# Nanobody designs against a GYD domain protein

The binder covers a helical surface of a GYD domain-containing protein from Pseudomonadota, where hydrophobic side chains lie among lysines and acidic residues. It is a 113-residue nanobody, numbered sequentially along its chain rather than by an antibody scheme. All structures and binding effects here are computed and would need experiments to confirm them.

Target sequence: MSYVTVSNWNLESWDDSMLGIAQDKFVPMIQALGATTVSMVRTGDLSMMVVTHYPDGETAKIAAEKISEIRSEAAAEFSMSLVSVQAGEVLASG

Starting nanobody: QVQLQESGGGLVQAGGSLRLSCAASGNLSGIGAVGWYRQAPGKEREFVAAILRGGSTLYADSVKGRFTISRDNAKNTVYLQMNSLKPEDTAVYYCASTSAKYWGQGTQVTVSS

At the start, the nanobody's framework lies against target Asp24, Lys25, Pro28, Met29 and Ala32. CDR2 runs across target Met29, Leu33 and the helix from Lys66 to Glu77, CDR1 meets Glu73, and CDR3 reaches Ser17, Ile21, Lys25, Phe26 and Glu77.

Each design is built on and compared with the template, the best sequence so far. Changes are always in the nanobody, and the residues it touches are always the target's.

Design 1. Leucine 58 to methionine in CDR2 is paired with tyrosine 102 to phenylalanine in CDR3. Leu58 packs against target Met29, Leu33, Lys66 and Ile70, while Tyr102 only grazes Lys25. The pair is disfavored by the calculation. Met58 keeps the hydrophobic partners but loses Lys66, and Phe102 stays peripheral. A flexible, unbranched chain may fit position 58 less well, though the changes are not separated.

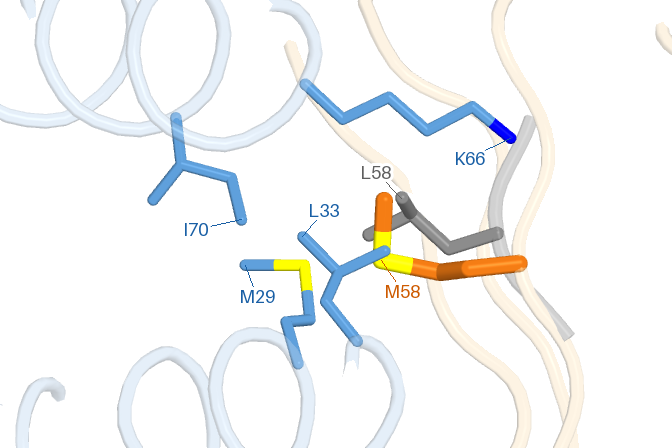
Leucine 58 to methionine near target Met29, Leu33, Lys66 and Ile70, with the old side chain gray, the new one orange and target residues blue. Only one of the repeated predictions is pictured each time, with dashes for its possible hydrogen bonds; the discussion ignores those that don't recur across predictions.

Design 2. The changes are alanine 33 to lysine, leucine 52 to arginine, serine 56 to glutamine and serine 99 to arginine. Ala33 packs on target Glu73 and bonds to it through the backbone, Leu52 rests on Glu69, and Ser56 and Ser99 hydrogen-bond to Glu69 and Glu77, respectively. Predicted affinity falls sharply. No reliable binding pose emerges. Positive charge might seem suited to these glutamates, but the longer side chains may lack room.

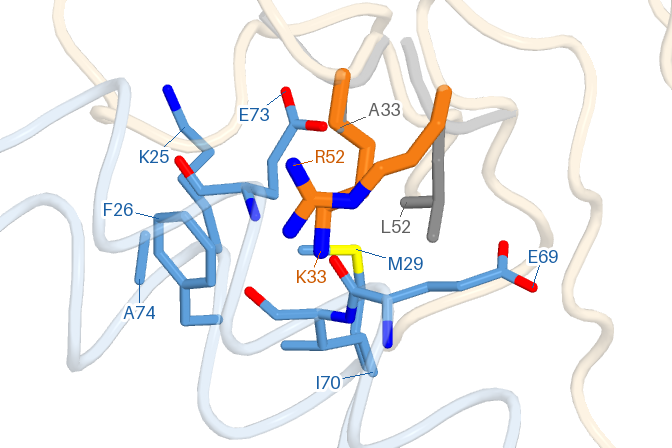
Leucine 52 to arginine and alanine 33 to lysine, overlaid on the template's pose near target Met29, Glu69, Ile70 and Glu73.

Design 3. Leucine 58 to isoleucine accompanies alanine 100 to serine. Leu58 sits on the patch around target Leu33 and Ile70, and the Ala100 backbone bonds to Lys25. The result is a predicted gain, and this design becomes the template. Ile58 concentrates on Leu33 and Ile70, Ser100 keeps the backbone bond, and the Tyr102 backbone now also bonds to Lys25, although Ala33 stops packing on Glu73. Better shape matching or a better seated CDR3 could account for it.

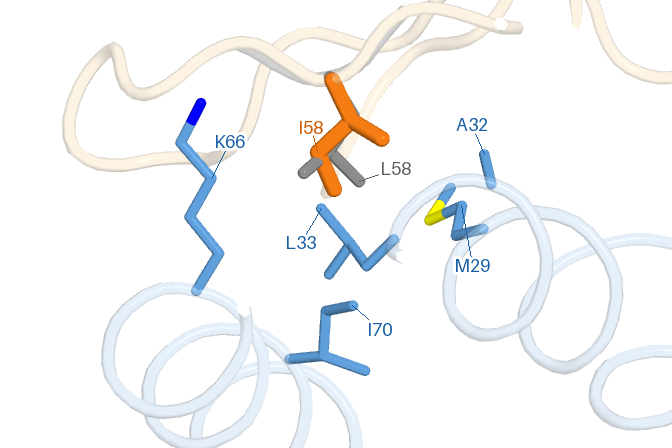
Leucine 58 to isoleucine beside target Met29, Ala32, Leu33, Lys66 and Ile70.

Design 4. Serine 97 to threonine comes with serine 100 to alanine. Both serines hydrogen-bond to target Lys25 through their backbones. Predicted affinity holds steady, and the template stays. Both bonds survive, as expected for main-chain interactions. That Ser100 can be undone here hints that Ile58 matters more in design 3.

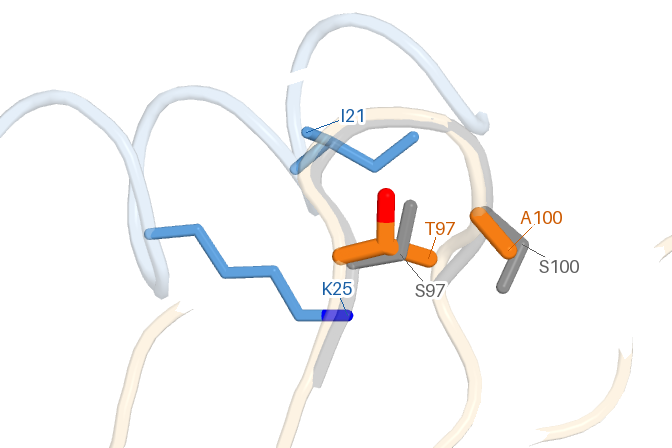
Serine 100 to alanine and serine 97 to threonine near target Ile21 and Lys25.

Design 5. This design combines leucine 52 to tyrosine, threonine 57 to glutamate, serine 100 to tyrosine and lysine 101 to isoleucine. Leu52 packs on target Glu69 and Glu73, and Lys101 on Ser17, while the Thr57 and Ser100 backbones bond to Lys66 and Lys25, respectively. The calculation strongly disfavors it. The nanobody cannot be placed with confidence. Bulky rings or added negative charge near an acidic helix are possible causes.

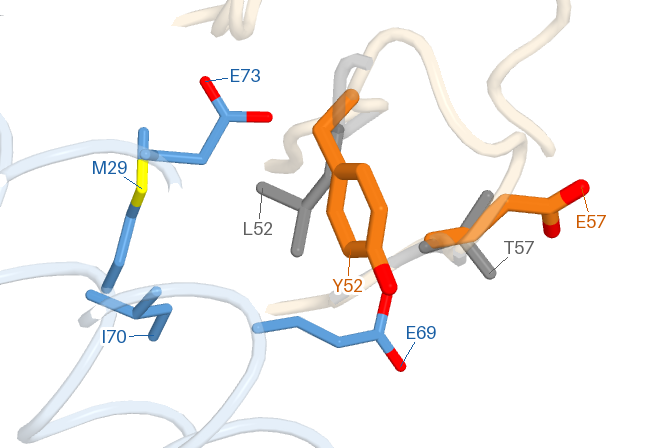
Leucine 52 to tyrosine and threonine 57 to glutamate, overlaid on the template's pose near target Met29, Glu69, Ile70 and Glu73.

Design 6. CDR2 receives leucine 52 to valine, arginine 53 to leucine, isoleucine 58 to phenylalanine and tyrosine 59 to arginine. Leu52 lies on target Glu69 and Glu73, Arg53 forms salt bridges with Glu73 and Glu77, Ile58 covers Leu33 and Ile70, and Tyr59 brushes Ala32. A large predicted loss follows. Leu53 cannot form salt bridges, Val52 no longer reaches Glu69, and CDR3 loses its Lys101 and Tyr102 contacts. Phe58 adds Lys66, which apparently does not compensate.

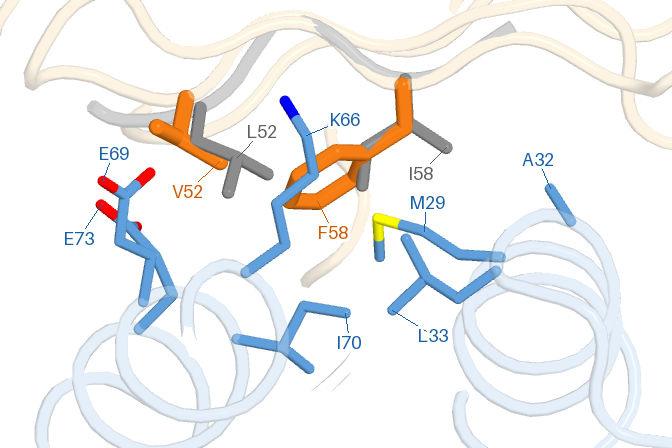
Isoleucine 58 to phenylalanine and leucine 52 to valine near target Leu33, Lys66, Glu69, Ile70 and Glu73.

Design 7. The changes are alanine 50 to leucine and alanine 96 to valine. Ala50 packs against target Met29 and Ala96 against Lys25. Predicted affinity falls. The larger side chains find no new partners. Nearby, Arg53 loses its backbone bond to Glu73, while Ala33 packs on Glu73 again and Ser56 bonds to Lys66. The added bulk may shift an already close fit.

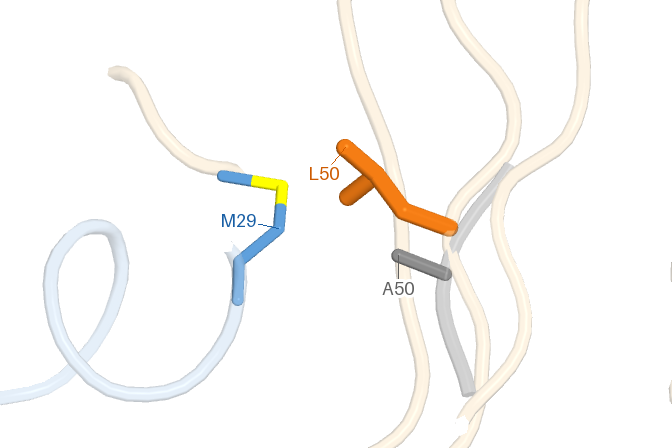
Alanine 50 to leucine next to target Met29.

Design 8. Glycine 32 to aspartate joins leucine 52 to tyrosine, alanine 96 to tryptophan and serine 99 to threonine. Gly32 skims target Glu73 and Glu77, Leu52 packs on Glu69 and Glu73, Ala96 meets Lys25, and Ser99 bonds to Glu77. The predicted loss is large. With no dependable pose, the cause is uncertain, but Asp32 could repel the glutamates and the aromatic rings could crowd the interface.

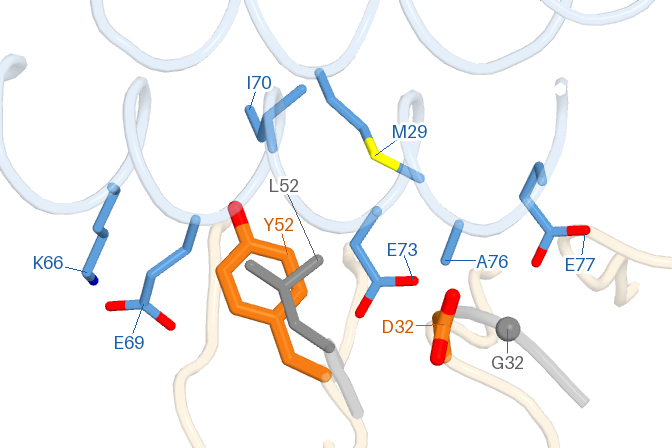
Leucine 52 to tyrosine and glycine 32 to aspartate, overlaid on the template's pose near target Glu69, Ile70, Glu73 and Glu77.

Design 9. Tyrosine 59 to proline is combined with threonine 98 to isoleucine. Tyr59 hardly contacts target Ala32, and Thr98 packs on Phe26. The calculation has no clear preference, so the template is kept. Pro59 remains marginal, and Ile98 reaches Met29 as well as Phe26. Packing increases around nanobody positions 33, 52 and 58, while Ala96 leaves Lys25. More hydrophobic contact does not guarantee a predicted gain.

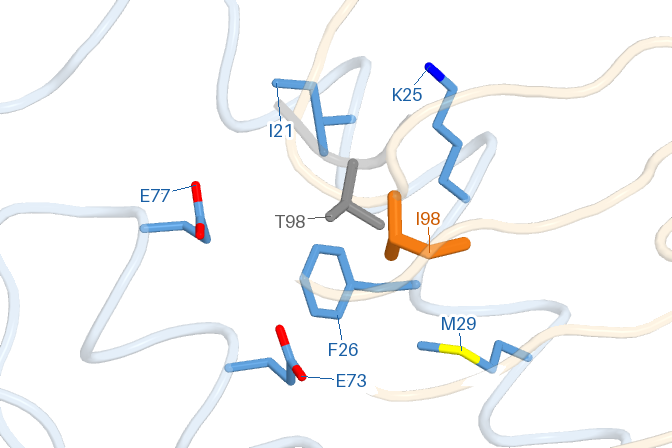
Threonine 98 to isoleucine near target Lys25, Phe26 and Met29.

Design 10. The changes are alanine 33 to isoleucine, glycine 54 to serine, threonine 98 to alanine and serine 99 to threonine. The Ala33 backbone bonds to target Glu73, Gly54 has no stable partner, Thr98 rests on Phe26, and Ser99 bonds to Glu77. Predicted affinity rises, making this the new template. Ile33 packs on Met29, Ile70 and Glu73, Ser54 hydrogen-bonds to Glu69, and Thr99 packs on Phe26, Glu77 and Phe78, while Ala98 makes only light contacts. Leu52 gains Lys66, Ile58 gains Met29 and Ala32, and Arg53 retains only its Glu73 salt bridge. Compact branched side chains probably help by covering the hydrophobic surface between the target helices.

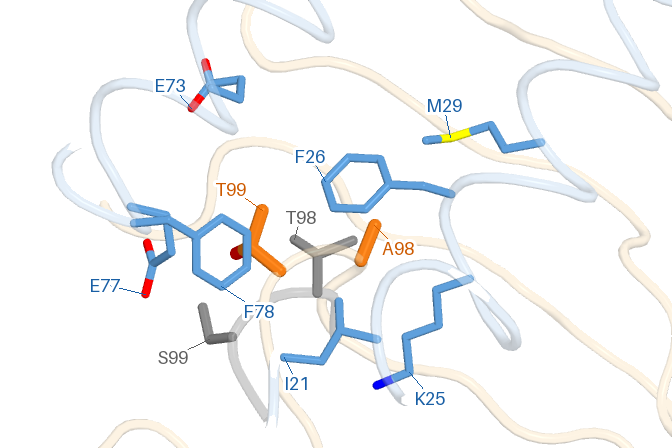
Threonine 98 to alanine and serine 99 to threonine near target Phe26, Met29, Glu77 and Phe78.

Design 11. This design carries glycine 32 to arginine, leucine 52 to phenylalanine, alanine 96 to isoleucine and tyrosine 102 to asparagine. Gly32 and Ala96 lightly touch target Glu73 and Lys25, respectively, Leu52 packs on Lys66 and Glu69, and the Tyr102 backbone bonds to Lys25. It is heavily disfavored by the calculation. Arg32 forms a salt bridge with Glu73, but Arg53 loses its own. Phe52 trades Lys66 for Ile70. Ile96 packs on Lys25, while positions 97 and 102 lose their backbone bonds to it, suggesting that CDR3 is displaced.

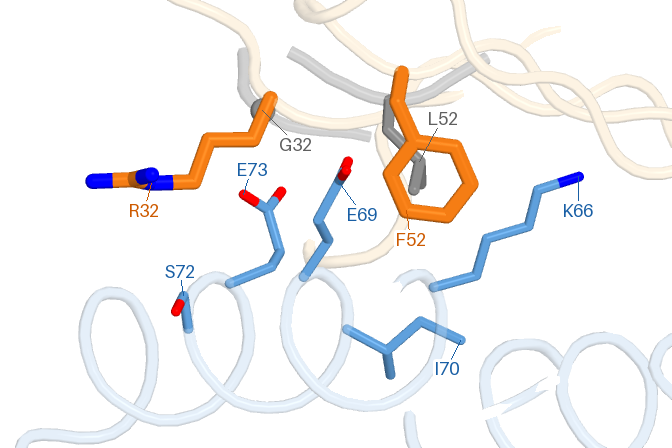
Leucine 52 to phenylalanine and glycine 32 to arginine near target Lys66, Glu69, Ile70 and Glu73.

Design 12. Glycine 30 to serine is paired with serine 56 to alanine. Gly30 has no lasting target contact, and Ser56 hydrogen-bonds to Glu69. There is neither a predicted gain nor a loss, and the template stands. Ser30 stays off the target, and Ala56 packs on Lys66. The lost bond seems dispensable, perhaps because Ser54 also engages Glu69.

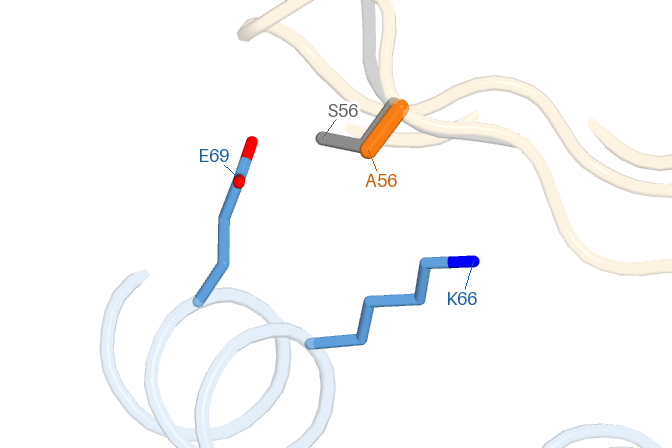
Serine 56 to alanine beside target Lys66 and Glu69.

Design 13. The changes are leucine 52 to isoleucine, serine 54 to threonine, tyrosine 59 to methionine and serine 97 to aspartate. Leu52 lies on target Lys66 and Glu69, Ser54 bonds to Glu69, Tyr59 grazes Ala32, and the Ser97 backbone bonds to Lys25. Predicted affinity is about level, leaving the template in place. Ile52 keeps only Glu69, Thr54 both bonds to and packs on it, Met59 stays peripheral, and Asp97 preserves the backbone bond. Retaining the hydroxyl at 54 and a similar size at 52 probably keeps the fit intact.

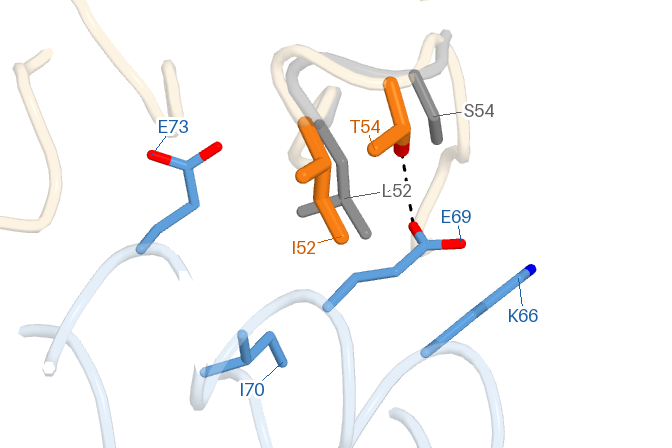
Leucine 52 to isoleucine and serine 54 to threonine near target Lys66, Glu69, Ile70 and Glu73.

Design 14. Leucine 52 to isoleucine comes with tyrosine 102 to asparagine. Leu52 packs on target Lys66 and Glu69, and Tyr102 bonds to Lys25 through its backbone. The calculation rates the design much like the template, which is retained. Ile52 again holds only Glu69, and Ala50 slips off Met29. Asn102 keeps the Lys25 bond, so the loss of that bond in design 11 probably involves the other changes there.

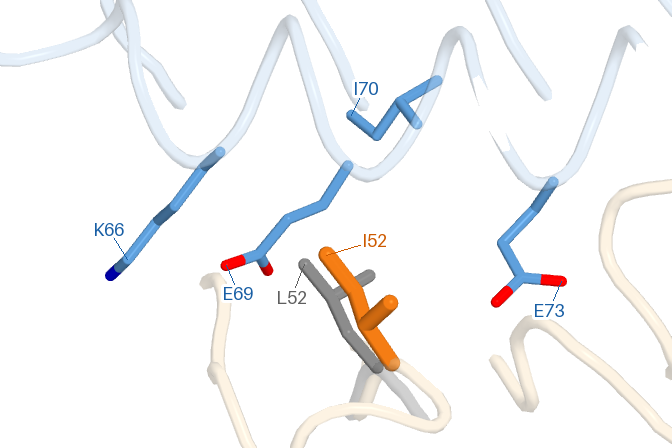
Leucine 52 to isoleucine near target Lys66, Glu69, Ile70 and Glu73.

Design 15. Here the changes are isoleucine 33 to alanine, serine 54 to glycine, threonine 99 to serine and serine 100 to alanine. Ile33 covers target Met29, Ile70 and Glu73, Ser54 bonds to Glu69, Thr99 covers Phe26, Glu77 and Phe78, and the Ser100 backbone bonds to Lys25. Predicted affinity falls steeply. Ala33 and Ser99 regain hydrogen bonds to Glu73 and Glu77 but give up their hydrophobic partners, and Gly54 loses Glu69. Since Ala100 keeps its bond and is tolerated in design 4, positions 33, 54 and 99 are implicated as a group.

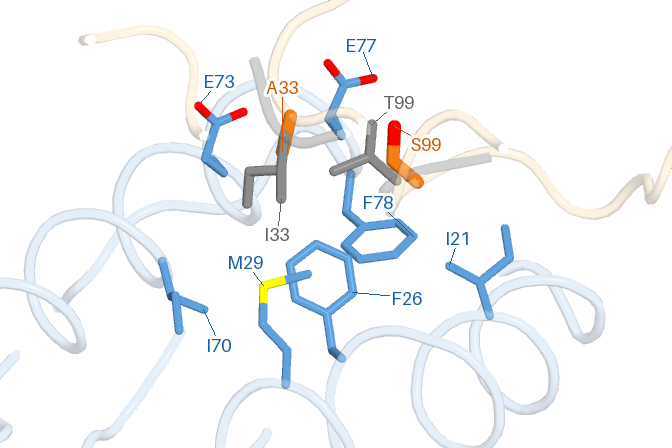
Threonine 99 to serine and isoleucine 33 to alanine near target Phe26, Met29, Ile70, Glu73, Glu77 and Phe78.

Design 16. Serine 56 to asparagine accompanies alanine 98 to proline. Ser56 bonds to target Glu69, and Ala98 lightly touches Ile21, Lys25, Phe26 and Met29. The outcome is a predicted loss. Asn56 keeps the bond and adds Lys66, Pro98 packs on Met29, and the Gly32 backbone bonds to Glu73. These contacts do not explain the result, though proline may strain CDR3.

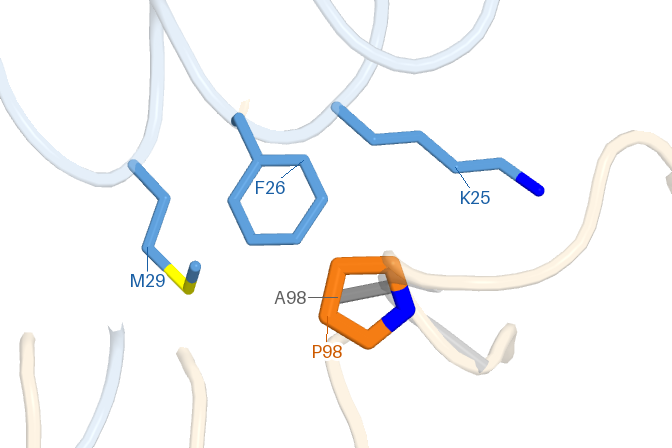
Alanine 98 to proline near target Lys25, Phe26 and Met29.

Design 17. Tyrosine 59 to leucine is combined with serine 97 to valine. Tyr59 brushes target Ala32, and the Ser97 backbone bonds to Lys25. Predicted affinity is essentially unchanged, as is the template. Leu59 and Val97 reproduce those contacts, though Ser56 loses its Glu69 bond. Neither replaced side chain appears to contribute much.

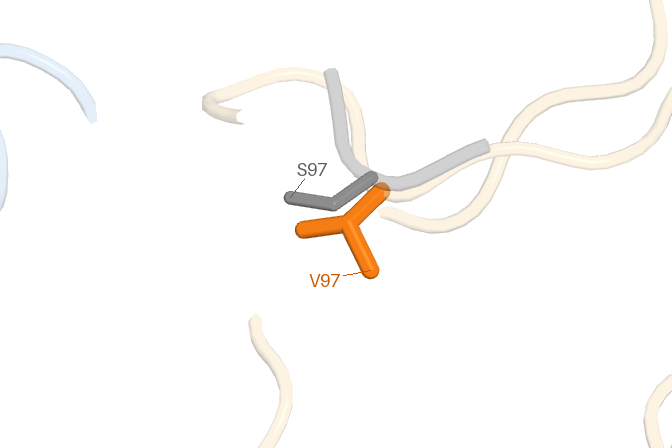
Serine 97 to valine, with no target residue close enough to be drawn.

Design 18. The changes are glycine 32 to serine, leucine 52 to phenylalanine, arginine 53 to asparagine and threonine 57 to valine. Gly32 skims target Glu73, Leu52 packs on Lys66 and Glu69, Arg53 forms a salt bridge with Glu73, and the Thr57 backbone bonds to Lys66. The set is disfavored by the calculation. Ser32 bonds to Glu73 and Val57 keeps the backbone bond, but Asn53 has no steady partner. Phe52 moves onto Ile70 as Ile33 leaves it, and Ala50 and Thr99 lose Met29 and Phe78, respectively. The missing salt bridge and disturbed packing may both contribute.

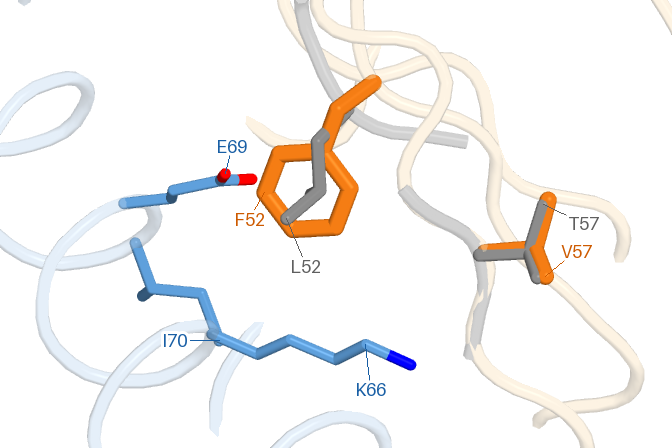
Leucine 52 to phenylalanine and threonine 57 to valine near target Lys66, Glu69 and Ile70.

The best overall is design 10, which has a confidently modelled interface and a large predicted gain over the start. It carries Ile58 and Ser100 from design 3, plus Ile33, Ser54, Ala98 and Thr99.

Final nanobody: QVQLQESGGGLVQAGGSLRLSCAASGNLSGIGIVGWYRQAPGKEREFVAAILRSGSTIYADSVKGRFTISRDNAKNTVYLQMNSLKPEDTAVYYCASATSKYWGQGTQVTVSS

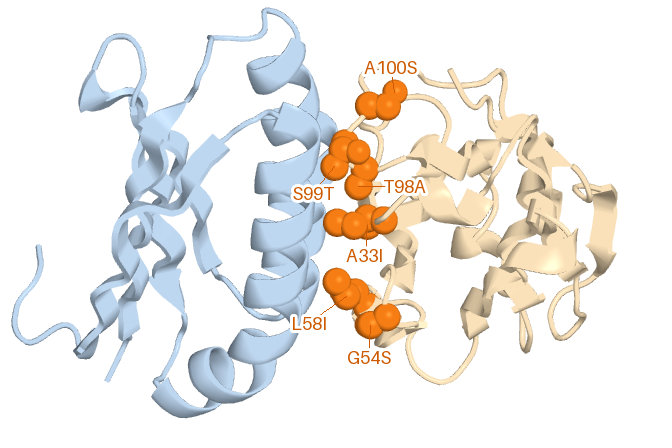
The final complex, with the target pale blue, the nanobody pale orange and side chains that differ from the start as orange spheres.

On this target, the predictions favor compact branched side chains over the hydrophobic surface: Ile33 on Met29 and Ile70, Ile58 on Met29, Ala32 and Leu33, and Thr99 on Phe26 and Phe78. Along the acidic helix, they favor leucine or isoleucine at nanobody position 52, serine or threonine at 54 for Glu69, and Arg53 for Glu73. Target Lys25 is held by framework Tyr37 and Trp103 and by the CDR3 backbone at 97, 100 and 102, while framework Phe47 covers Pro28, Met29 and Ala32. Nanobody positions 59 and 97 accept varied side chains.

The predictions argue against enlarging Ala50 or Ala96, placing an aromatic ring at 52, removing Arg53, or crowding the interface with long charged residues. Because every design makes several changes at once, these preferences are inferred from combinations.